The binder covered an exposed strand and its neighboring helices on the target, a DUF123 domain-containing protein. The strand offered backbone for hydrogen bonding, while the helices presented a mixture of hydrophobic and charged side chains. The starting design was a 76-residue minibinder.

Target sequence: MKGIYILVVNLQNDSKIRIGSMGIIPFRKGTYAYVGSAMGGLEARIRRHLRTRKKLHWHIDYLLKRAVVMKVLVKGTSSKSEECRTAGLLQSFGAAAVEDFGSSDCKCASHLFYFNSIPELQISNFTKHENPACMQ

Starting binder sequence: QSKSFYIVIDEDGKEYYYKVVVEVEKNEKGEKVRVLVLILEKNKSKPSPEVEKIAKMLAELRFPDEKFEKIIFKKQ

Structure prediction before any mutation:
């Protein structure tokens, strides 16, 4: 299966984390959602994200060393554009973007979002657009 | 504490919701063992083998330092 995924992660304490070339970034404790895609395969990509020993390559790799994964959402699609569309939906729900996180080569402001309130289970409801009447 | 882990898999517009819990059972020797349980919630349709494979993999990866006696699929 190829497509997009969301990692919902919790950071237990306020932290200053080195995020690759972005430098040291302050993160508030709480819940974050990360949007990614794996056109080469969701299983292999998510397995790589969740293993503890790996070469730090993506911005998300640095965060995942400090945060606990609470929920994983996966959606099969052949369209890589669904990644940025999904990131836009998260932002439209009022989640605060972590500027430039995971989005250096796309038009999205970010692929990582912070949620102000708990519980953050409402993030899964973004798939309610199973009947999208948007433009083709 | 009671921590819940959730997996949502969308395959062809059908969403499969799994609640993942760790339970403690006793084996045949009376020893306490840990069991990984995936509970399919809210869904009447039988998941495909690929959905179940992905759900199992994600559940196992969430608890990387834990050894489980077995993995059980349940339907709510």
């Amino acid at each position: 299966m190829k497509g997009i995924y969301i990692l919902v992660v919790n950071l237990q304490n306020d932290s200053k984390i080195r995020i690759g070339s972005m430098g040291i970034i302050p993160f508030r404790k709480g819940t974050y959602a990360y949007v990614g895609s794996a056109m080469g395969g969701l299983e292999a990509r998510i397995r790589r994200h969740l293993r503890t020993r790996k070469k730090l390559h993506w911005h998300i790799d640095y965060l995942l060393k400090r945060a606990v994964v609470m929920k994983v959402l996966v959606k099969g699609t052949s369209s890589k554009s669904e990644e940025c569309r999904t990131a836009g939906l998260l932002q439209s729900f009022g989640a605060a973007a972590v500027e430039d996180f995971g989005s250096s080569d796309c038009k999205c402001a970010s692929h990582l979002f912070y949620f102000n309130s708990i519980p953050e289970l409402q993030i899964s409801n973004f798939t309610k657009h199973e009947n999208p009447a948007c433009m083709q | 504490q009671s921590k819940s882990f959730y997996i949502v898999i969308d395959e062809d517009g059908k969403e499969y919701y799994y609640k993942v819990v760790v339970e403690v059972e006793k084996n045949e020797k009376g020893e306490k063992v840990r069991v990984l349980v995936l509970i399919l919630e809210k869904n009447k349709s039988k998941p495909s083998p690929e959905v179940e494979k992905i759900a199992k993999m994600l559940a196992e990866l969430r608890f990387p330092d834990e050894k489980f006696e077995k993995i059980i699929f349940k339907k709510q």

The binder's first strand paired with the target strand through backbone hydrogen bonds from Tyr6, Val8 and Asp10, with Phe5 packing alongside. On the binder's helix, Met57, Leu58 and Leu61 met the target's Glu43, Ile46, Arg47 and Leu50. All structures and binding effects described here were computed and would need checking by experiment. Each variant was made from the best design so far and compared with it, and all mutations were in the binder.

The first variant combined Phe5 to Tyr with Met57 to Leu, and its predicted effect was negative. Phe5 had lain against target residues Val69 through Val72, but tyrosine found no steady contact, and position 57 exchanged the target's Glu43 for Arg47. The binder shifted along the target strand, losing the backbone hydrogen bonds of its Tyr6. Either mutation could have been responsible, and neither was kept.

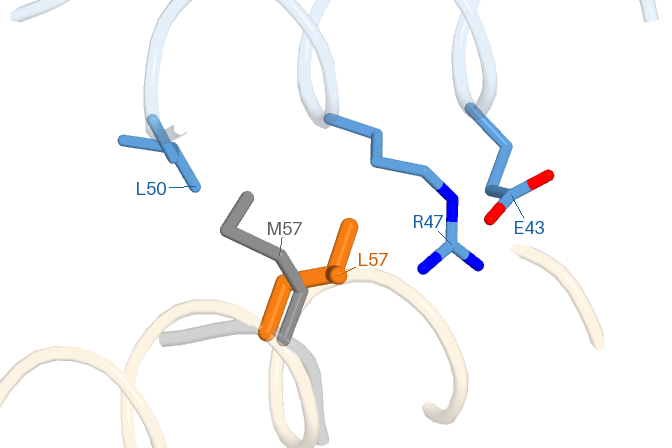
Met57 to Leu near target Glu43, Arg47 and Leu50, with the old binder laid onto the new pose, the old side chain gray, the new one orange and target residues blue. Only one of the repeated predictions is pictured each time, with dashes for its possible hydrogen bonds; only those that persist from model to model count as bonds in the text.

Phe5 to His, made alone, was predicted to weaken binding. Histidine held no consistent contact with the target, and the binder adopted a different pose. The smaller, more polar ring was probably a poor substitute on the largely nonpolar surface that phenylalanine had covered.

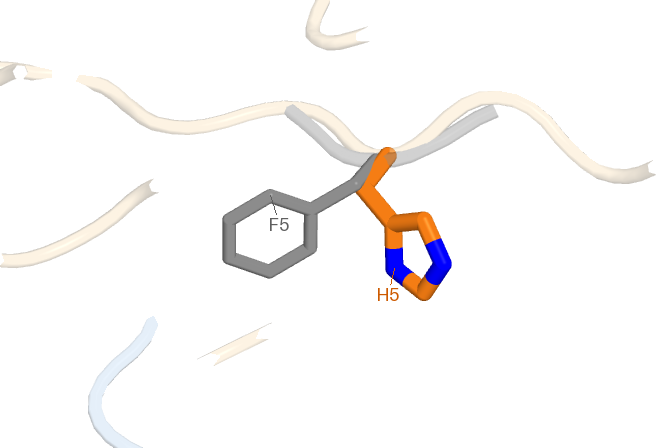
Phe5 to His, with the old binder laid onto the new pose and no target residue near enough to draw.

Leu58 to Ile gave a predicted gain. Leucine had packed against the target's Ile46, and isoleucine kept that contact while also reaching Val72. Branching nearer the backbone may have fitted it better between the target's helix and strand. Binder Ile54 also met target Glu43, although binder Glu50 came close to that same negative charge. This variant became the best design so far.

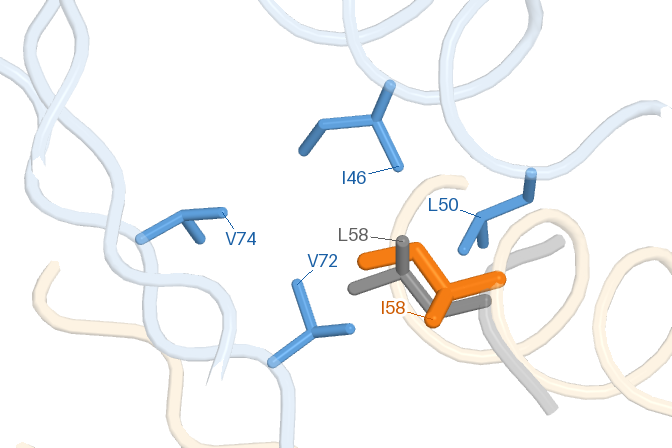
Leu58 to Ile beside target Ile46, Leu50, Val72 and Val74.

Leu61 to Phe was predicted to be tolerated. The ring retained leucine's contacts with target Arg47 and Leu50 and added Glu43. Other contacts slipped, however, including the backbone hydrogen bond from binder Asp10 to target Gly76, which may have offset the added packing. Leucine stayed.

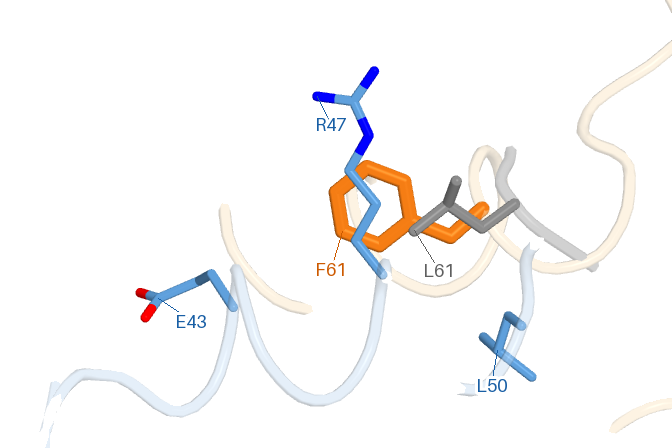
Leu61 to Phe beside target Glu43, Arg47 and Leu50.

Phe5 to Asp was predicted to be severely damaging. The complex could no longer be modelled with confidence, so no new contacts could be trusted. A short, charged side chain would be expected to serve badly where the ring had covered target Val69 through Val72.

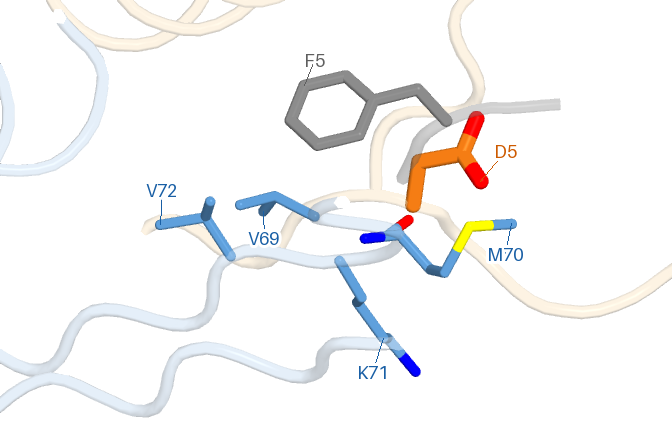
Phe5 to Asp, laid onto the earlier design's pose, with target Val69, Met70, Lys71 and Val72.

Gly13 to Asn made essentially no predicted difference. Neither residue at this loop position maintained contact with the target, and the mutation was not retained.

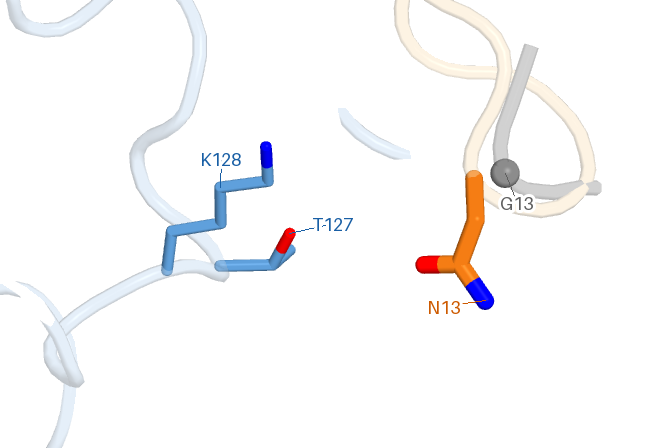
Gly13 to Asn near target Thr127 and Lys128.

Ile7 to Phe brought a large predicted loss. Isoleucine had only grazed the target's Val72, yet the variant had no reliable pose, so the contacts did not explain the result. Possibly the ring crowded the binder's own core and disturbed the pairing strand.

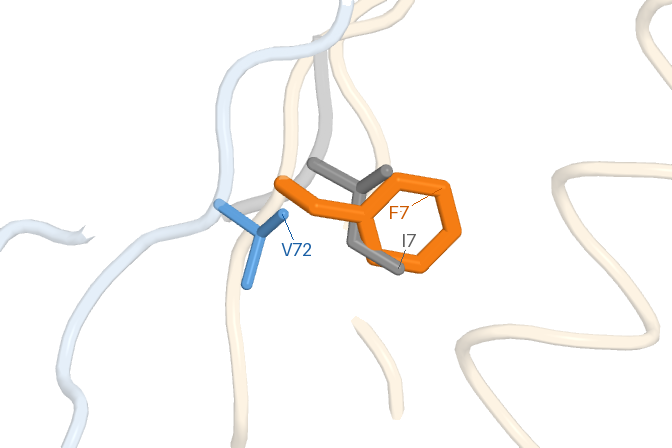
Ile7 to Phe near target Val72.

For Val8 to Tyr together with Lys42 to Asn, the predicted effect was neutral. Tyrosine preserved valine's backbone hydrogen bonds to target Val72 and Val74 and its packing on Leu73, while adding contact with Ile123 and a hydrogen bond to Thr127. Binder loop position 42 lost a marginal contact with target Gln122. The longer reach brought no net benefit in this pair, which was set aside.

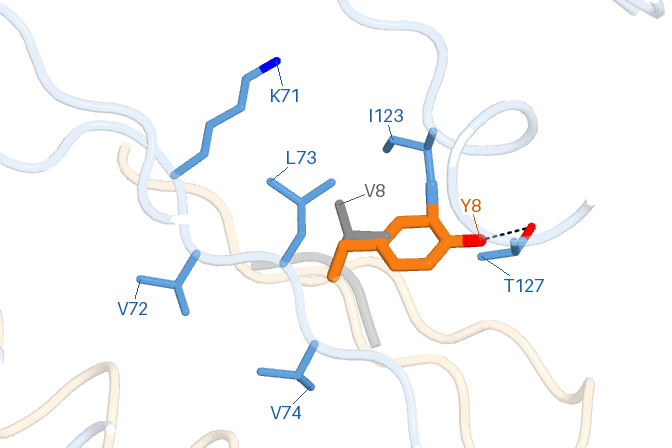
Val8 to Tyr with target Lys71 through Val74, Ile123 and Thr127.

Leu61 to Ala was predicted to be advantageous. Despite its size, alanine still touched the target's Arg47 and Leu50, while binder Met57 gained packing on target Arg47 and binder Arg62 on target Val69. Since phenylalanine had been tolerated, bulk was not forbidden here, but a small side chain may have let the helix settle more snugly. Ala61 joined Ile58 in the best design so far.

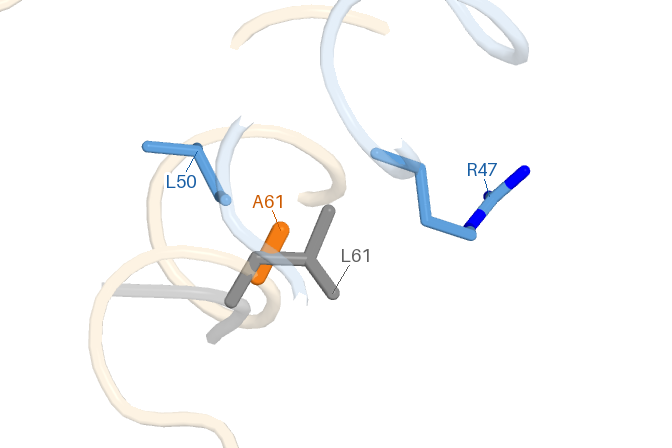
Leu61 to Ala beside target Arg47 and Leu50.

The pair Phe5 to Met and Val8 to Leu was predicted to be tolerated. Methionine retained only target Val72 from the patch under the ring, whereas leucine kept the strand pairing and extended to target Ile123. One change may have compensated for the other, but the result suggested that position 5 could accept a nonpolar side chain without a ring. Neither was carried forward.

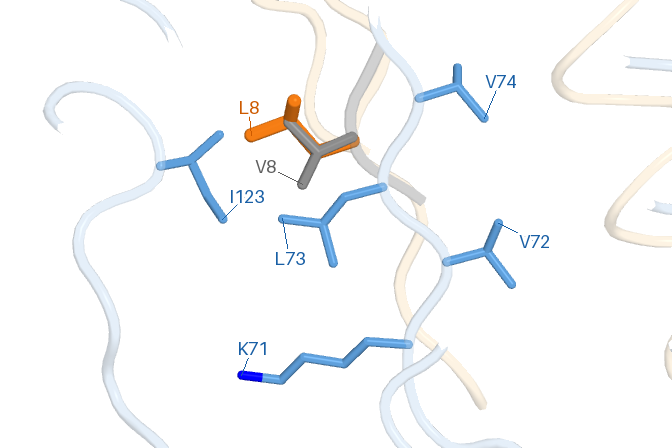
Val8 to Leu with target Lys71 through Val74 and Ile123.

Glu15 to Ser left predicted binding about the same. From the binder's second strand, glutamate had packed on target Ile123 and Ser124 and hydrogen-bonded to Thr127 and the Ser124 backbone. Serine merely brushed Ile123 and Thr127. Exposed hydrogen bonds compete with water, which may be why these seemed dispensable. Glutamate remained.

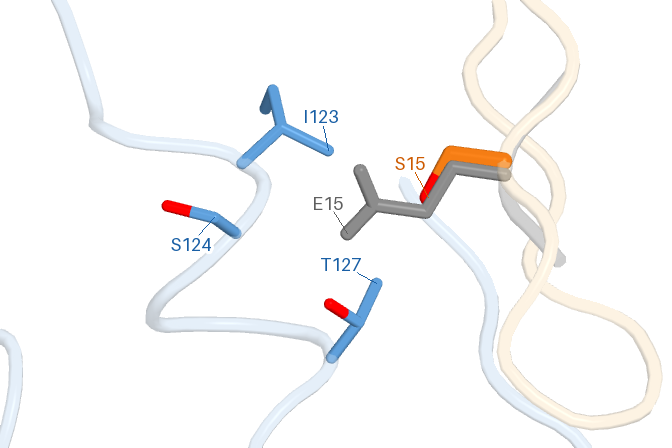
Glu15 to Ser near target Ile123, Ser124 and Thr127.

Val8 to Glu, combined with Pro64 to Asp, was predicted to strengthen binding. Glu8 kept the strand pairing, formed a salt bridge with target Lys71, packed on Gln122 and Ile123, and hydrogen-bonded to the Ile123 backbone. In the loop after the binder's helix, proline had scarcely reached target Leu50 and Thr52, but aspartate packed against Arg51 and Thr52 and hydrogen-bonded to both the side chain and backbone of Thr52. Each carboxylate thus found polar partners, although their separate contributions were unknown. Both entered the best design so far.

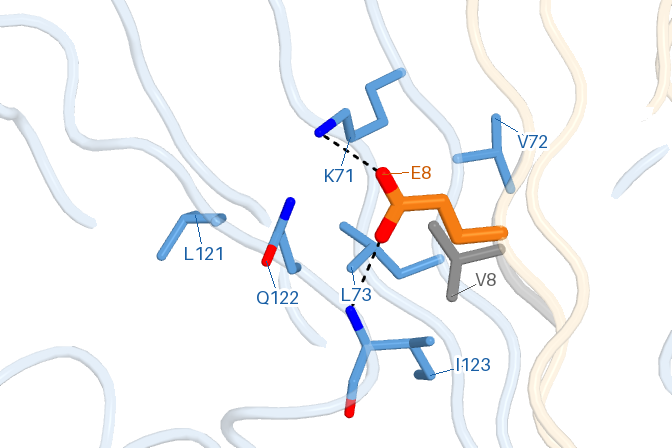
Val8 to Glu with target Lys71, Leu73, Gln122 and Ile123.

Arg62 to His had no appreciable predicted effect. Arginine's hydrogen bond to the backbone of target Val69 gave way to faint contacts with Leu50 and Val69, and binder Asp64 lost its hydrogen bonds to target Thr52. These bonds were apparently not essential, but the variant offered no reason to replace arginine.

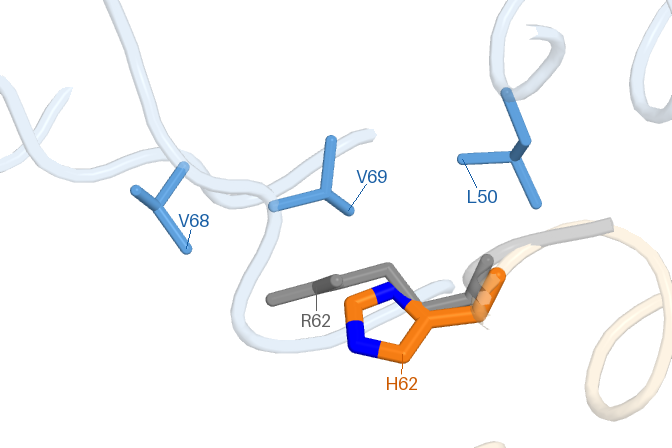
Arg62 to His near target Leu50, Val68 and Val69.

Glu8 to Ile with Arg62 to Tyr produced a predicted loss and was discarded. Isoleucine maintained the strand pairing but gave up the salt bridge to target Lys71 and the contacts with Gln122 and Ile123. Binder Asp10 and Glu15 also lost their packing on target Ile123. Tyr62 preserved the hydrogen bond to target Val69 and added packing on Leu50 and Val69, making position 8 the likelier, though unproven, cause.

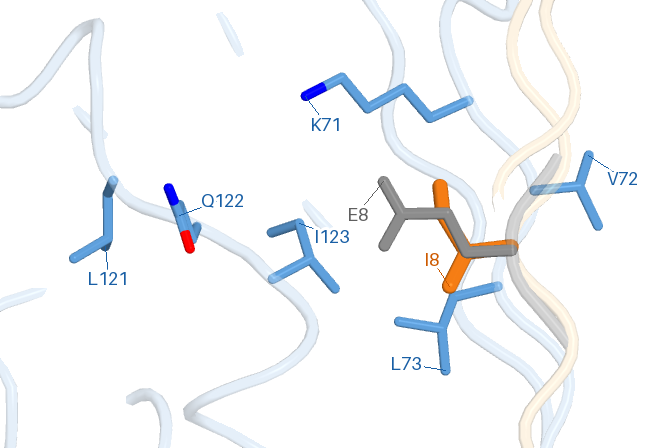
Glu8 to Ile with target Lys71, Leu73, Gln122 and Ile123.

Asp10 to Ser was predicted to be tolerated. Serine lost the hydrogen bond to target Thr127 but kept the backbone bonds to Val74 and Gly76 and the packing on Lys75 and Ile123. This position seemed to contribute mainly through its backbone, and aspartate was left in place.

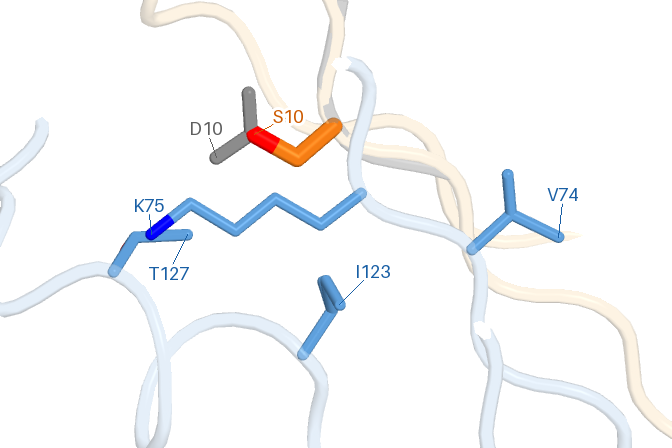
Asp10 to Ser with target Val74, Lys75, Ile123 and Thr127.

With Lys3 to Phe, predicted binding was virtually unchanged. Lysine had lightly touched target Gln12 and Val68, whereas phenylalanine packed on Val68 and Met70. Added packing so near the binder's terminus, where chains are often mobile, may have counted for little, and it was not adopted.

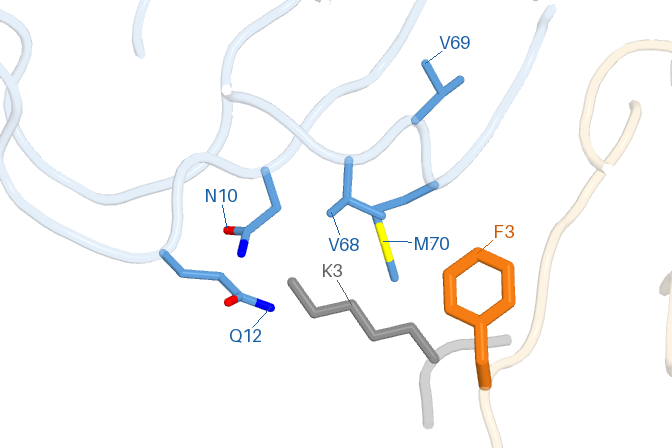
Lys3 to Phe near target Gln12, Val68 and Met70.

The predicted effect of Tyr6 to Lys was strongly negative. Tyrosine had packed on target Lys71 while its backbone bonded to Met70 and Val72, but lysine hardly reached Met70. The strand slid out of register, so that binder Glu8 paired with target Met70 and binder Asp10 with target Val72, and Phe5 lost much of its packing. Replacing a ring with a positive charge beside target Lys71 plausibly disfavored the original alignment.

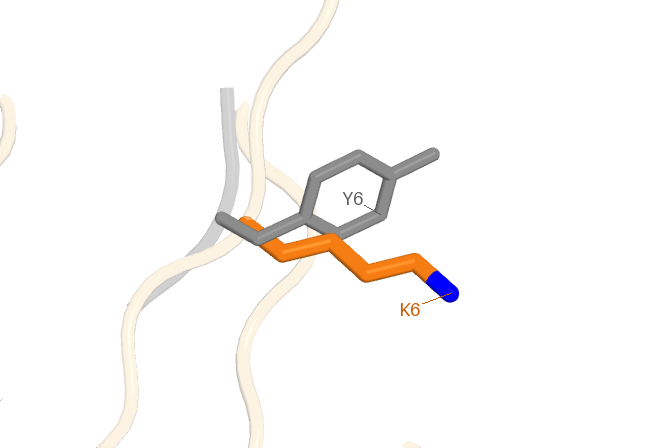
Tyr6 to Lys, with the old binder laid onto the new pose and no target residue within drawing range.

Glu8 to Gln together with Asp64 to Leu was predicted to be damaging. Glutamine kept the strand pairing and contact with target Leu73 but lost the Lys71 salt bridge and the hold on Gln122 and Ile123. Leu64 still touched target Arg51 but no longer engaged Thr52. The loss was consistent with a role for one or both carboxylates, and the pair was rejected.

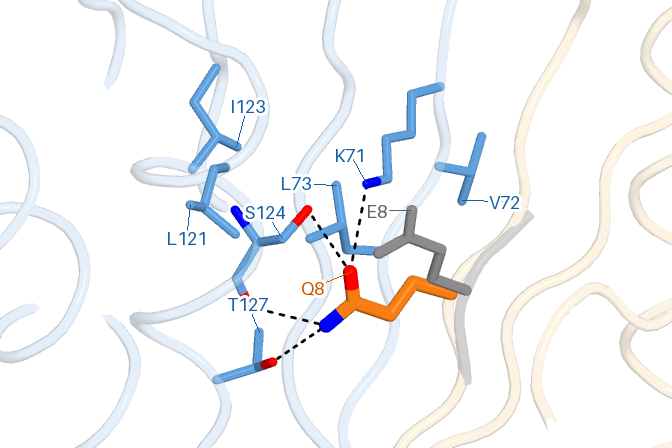
Glu8 to Gln with target Lys71, Leu73, Ile123 and Thr127.

The best design overall carried Val8 to Glu, Leu58 to Ile, Leu61 to Ala and Pro64 to Asp. Its interface was modelled with confidence, and it was predicted to bind far better than the starting design.

Final binder sequence: QSKSFYIEIDEDGKEYYYKVVVEVEKNEKGEKVRVLVLILEKNKSKPSPEVEKIAKMIAEARFDDEKFEKIIFKKQ

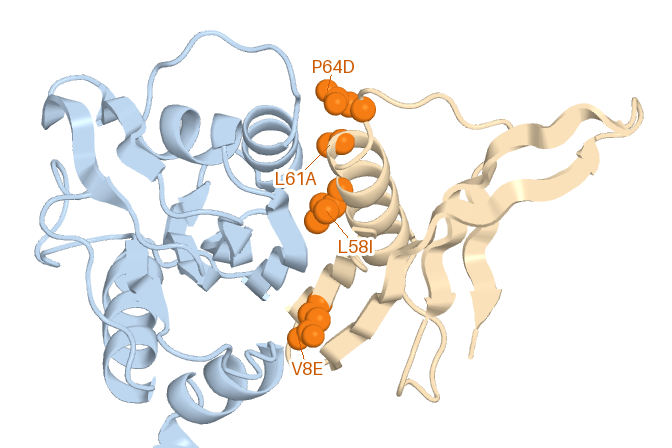
The final complex, with the target pale blue, the binder pale orange and side chains that differ from the start as orange spheres.

The predictions favored a binder whose strand stayed in register with target Met70 through Gly76, paired through the backbones of positions 6, 8 and 10. They favored a large nonpolar side chain at binder position 5 and retention of Tyr6 and Ile7. On the binder's helix, they favored isoleucine at 58, against target Ile46 and Val72, and the small alanine at 61, against target Arg47 and Leu50. Acidic residues were favored as a pair at binder positions 8 and 64, facing target Lys71 and Ile123 at one site and Arg51 and Thr52 at the other. The changes to avoid were a polar or charged residue at 5, lysine at 6, phenylalanine at 7 and removal of both acids. Binder positions 3, 10, 13, 15 and 62 each accepted a single substitution with little predicted effect.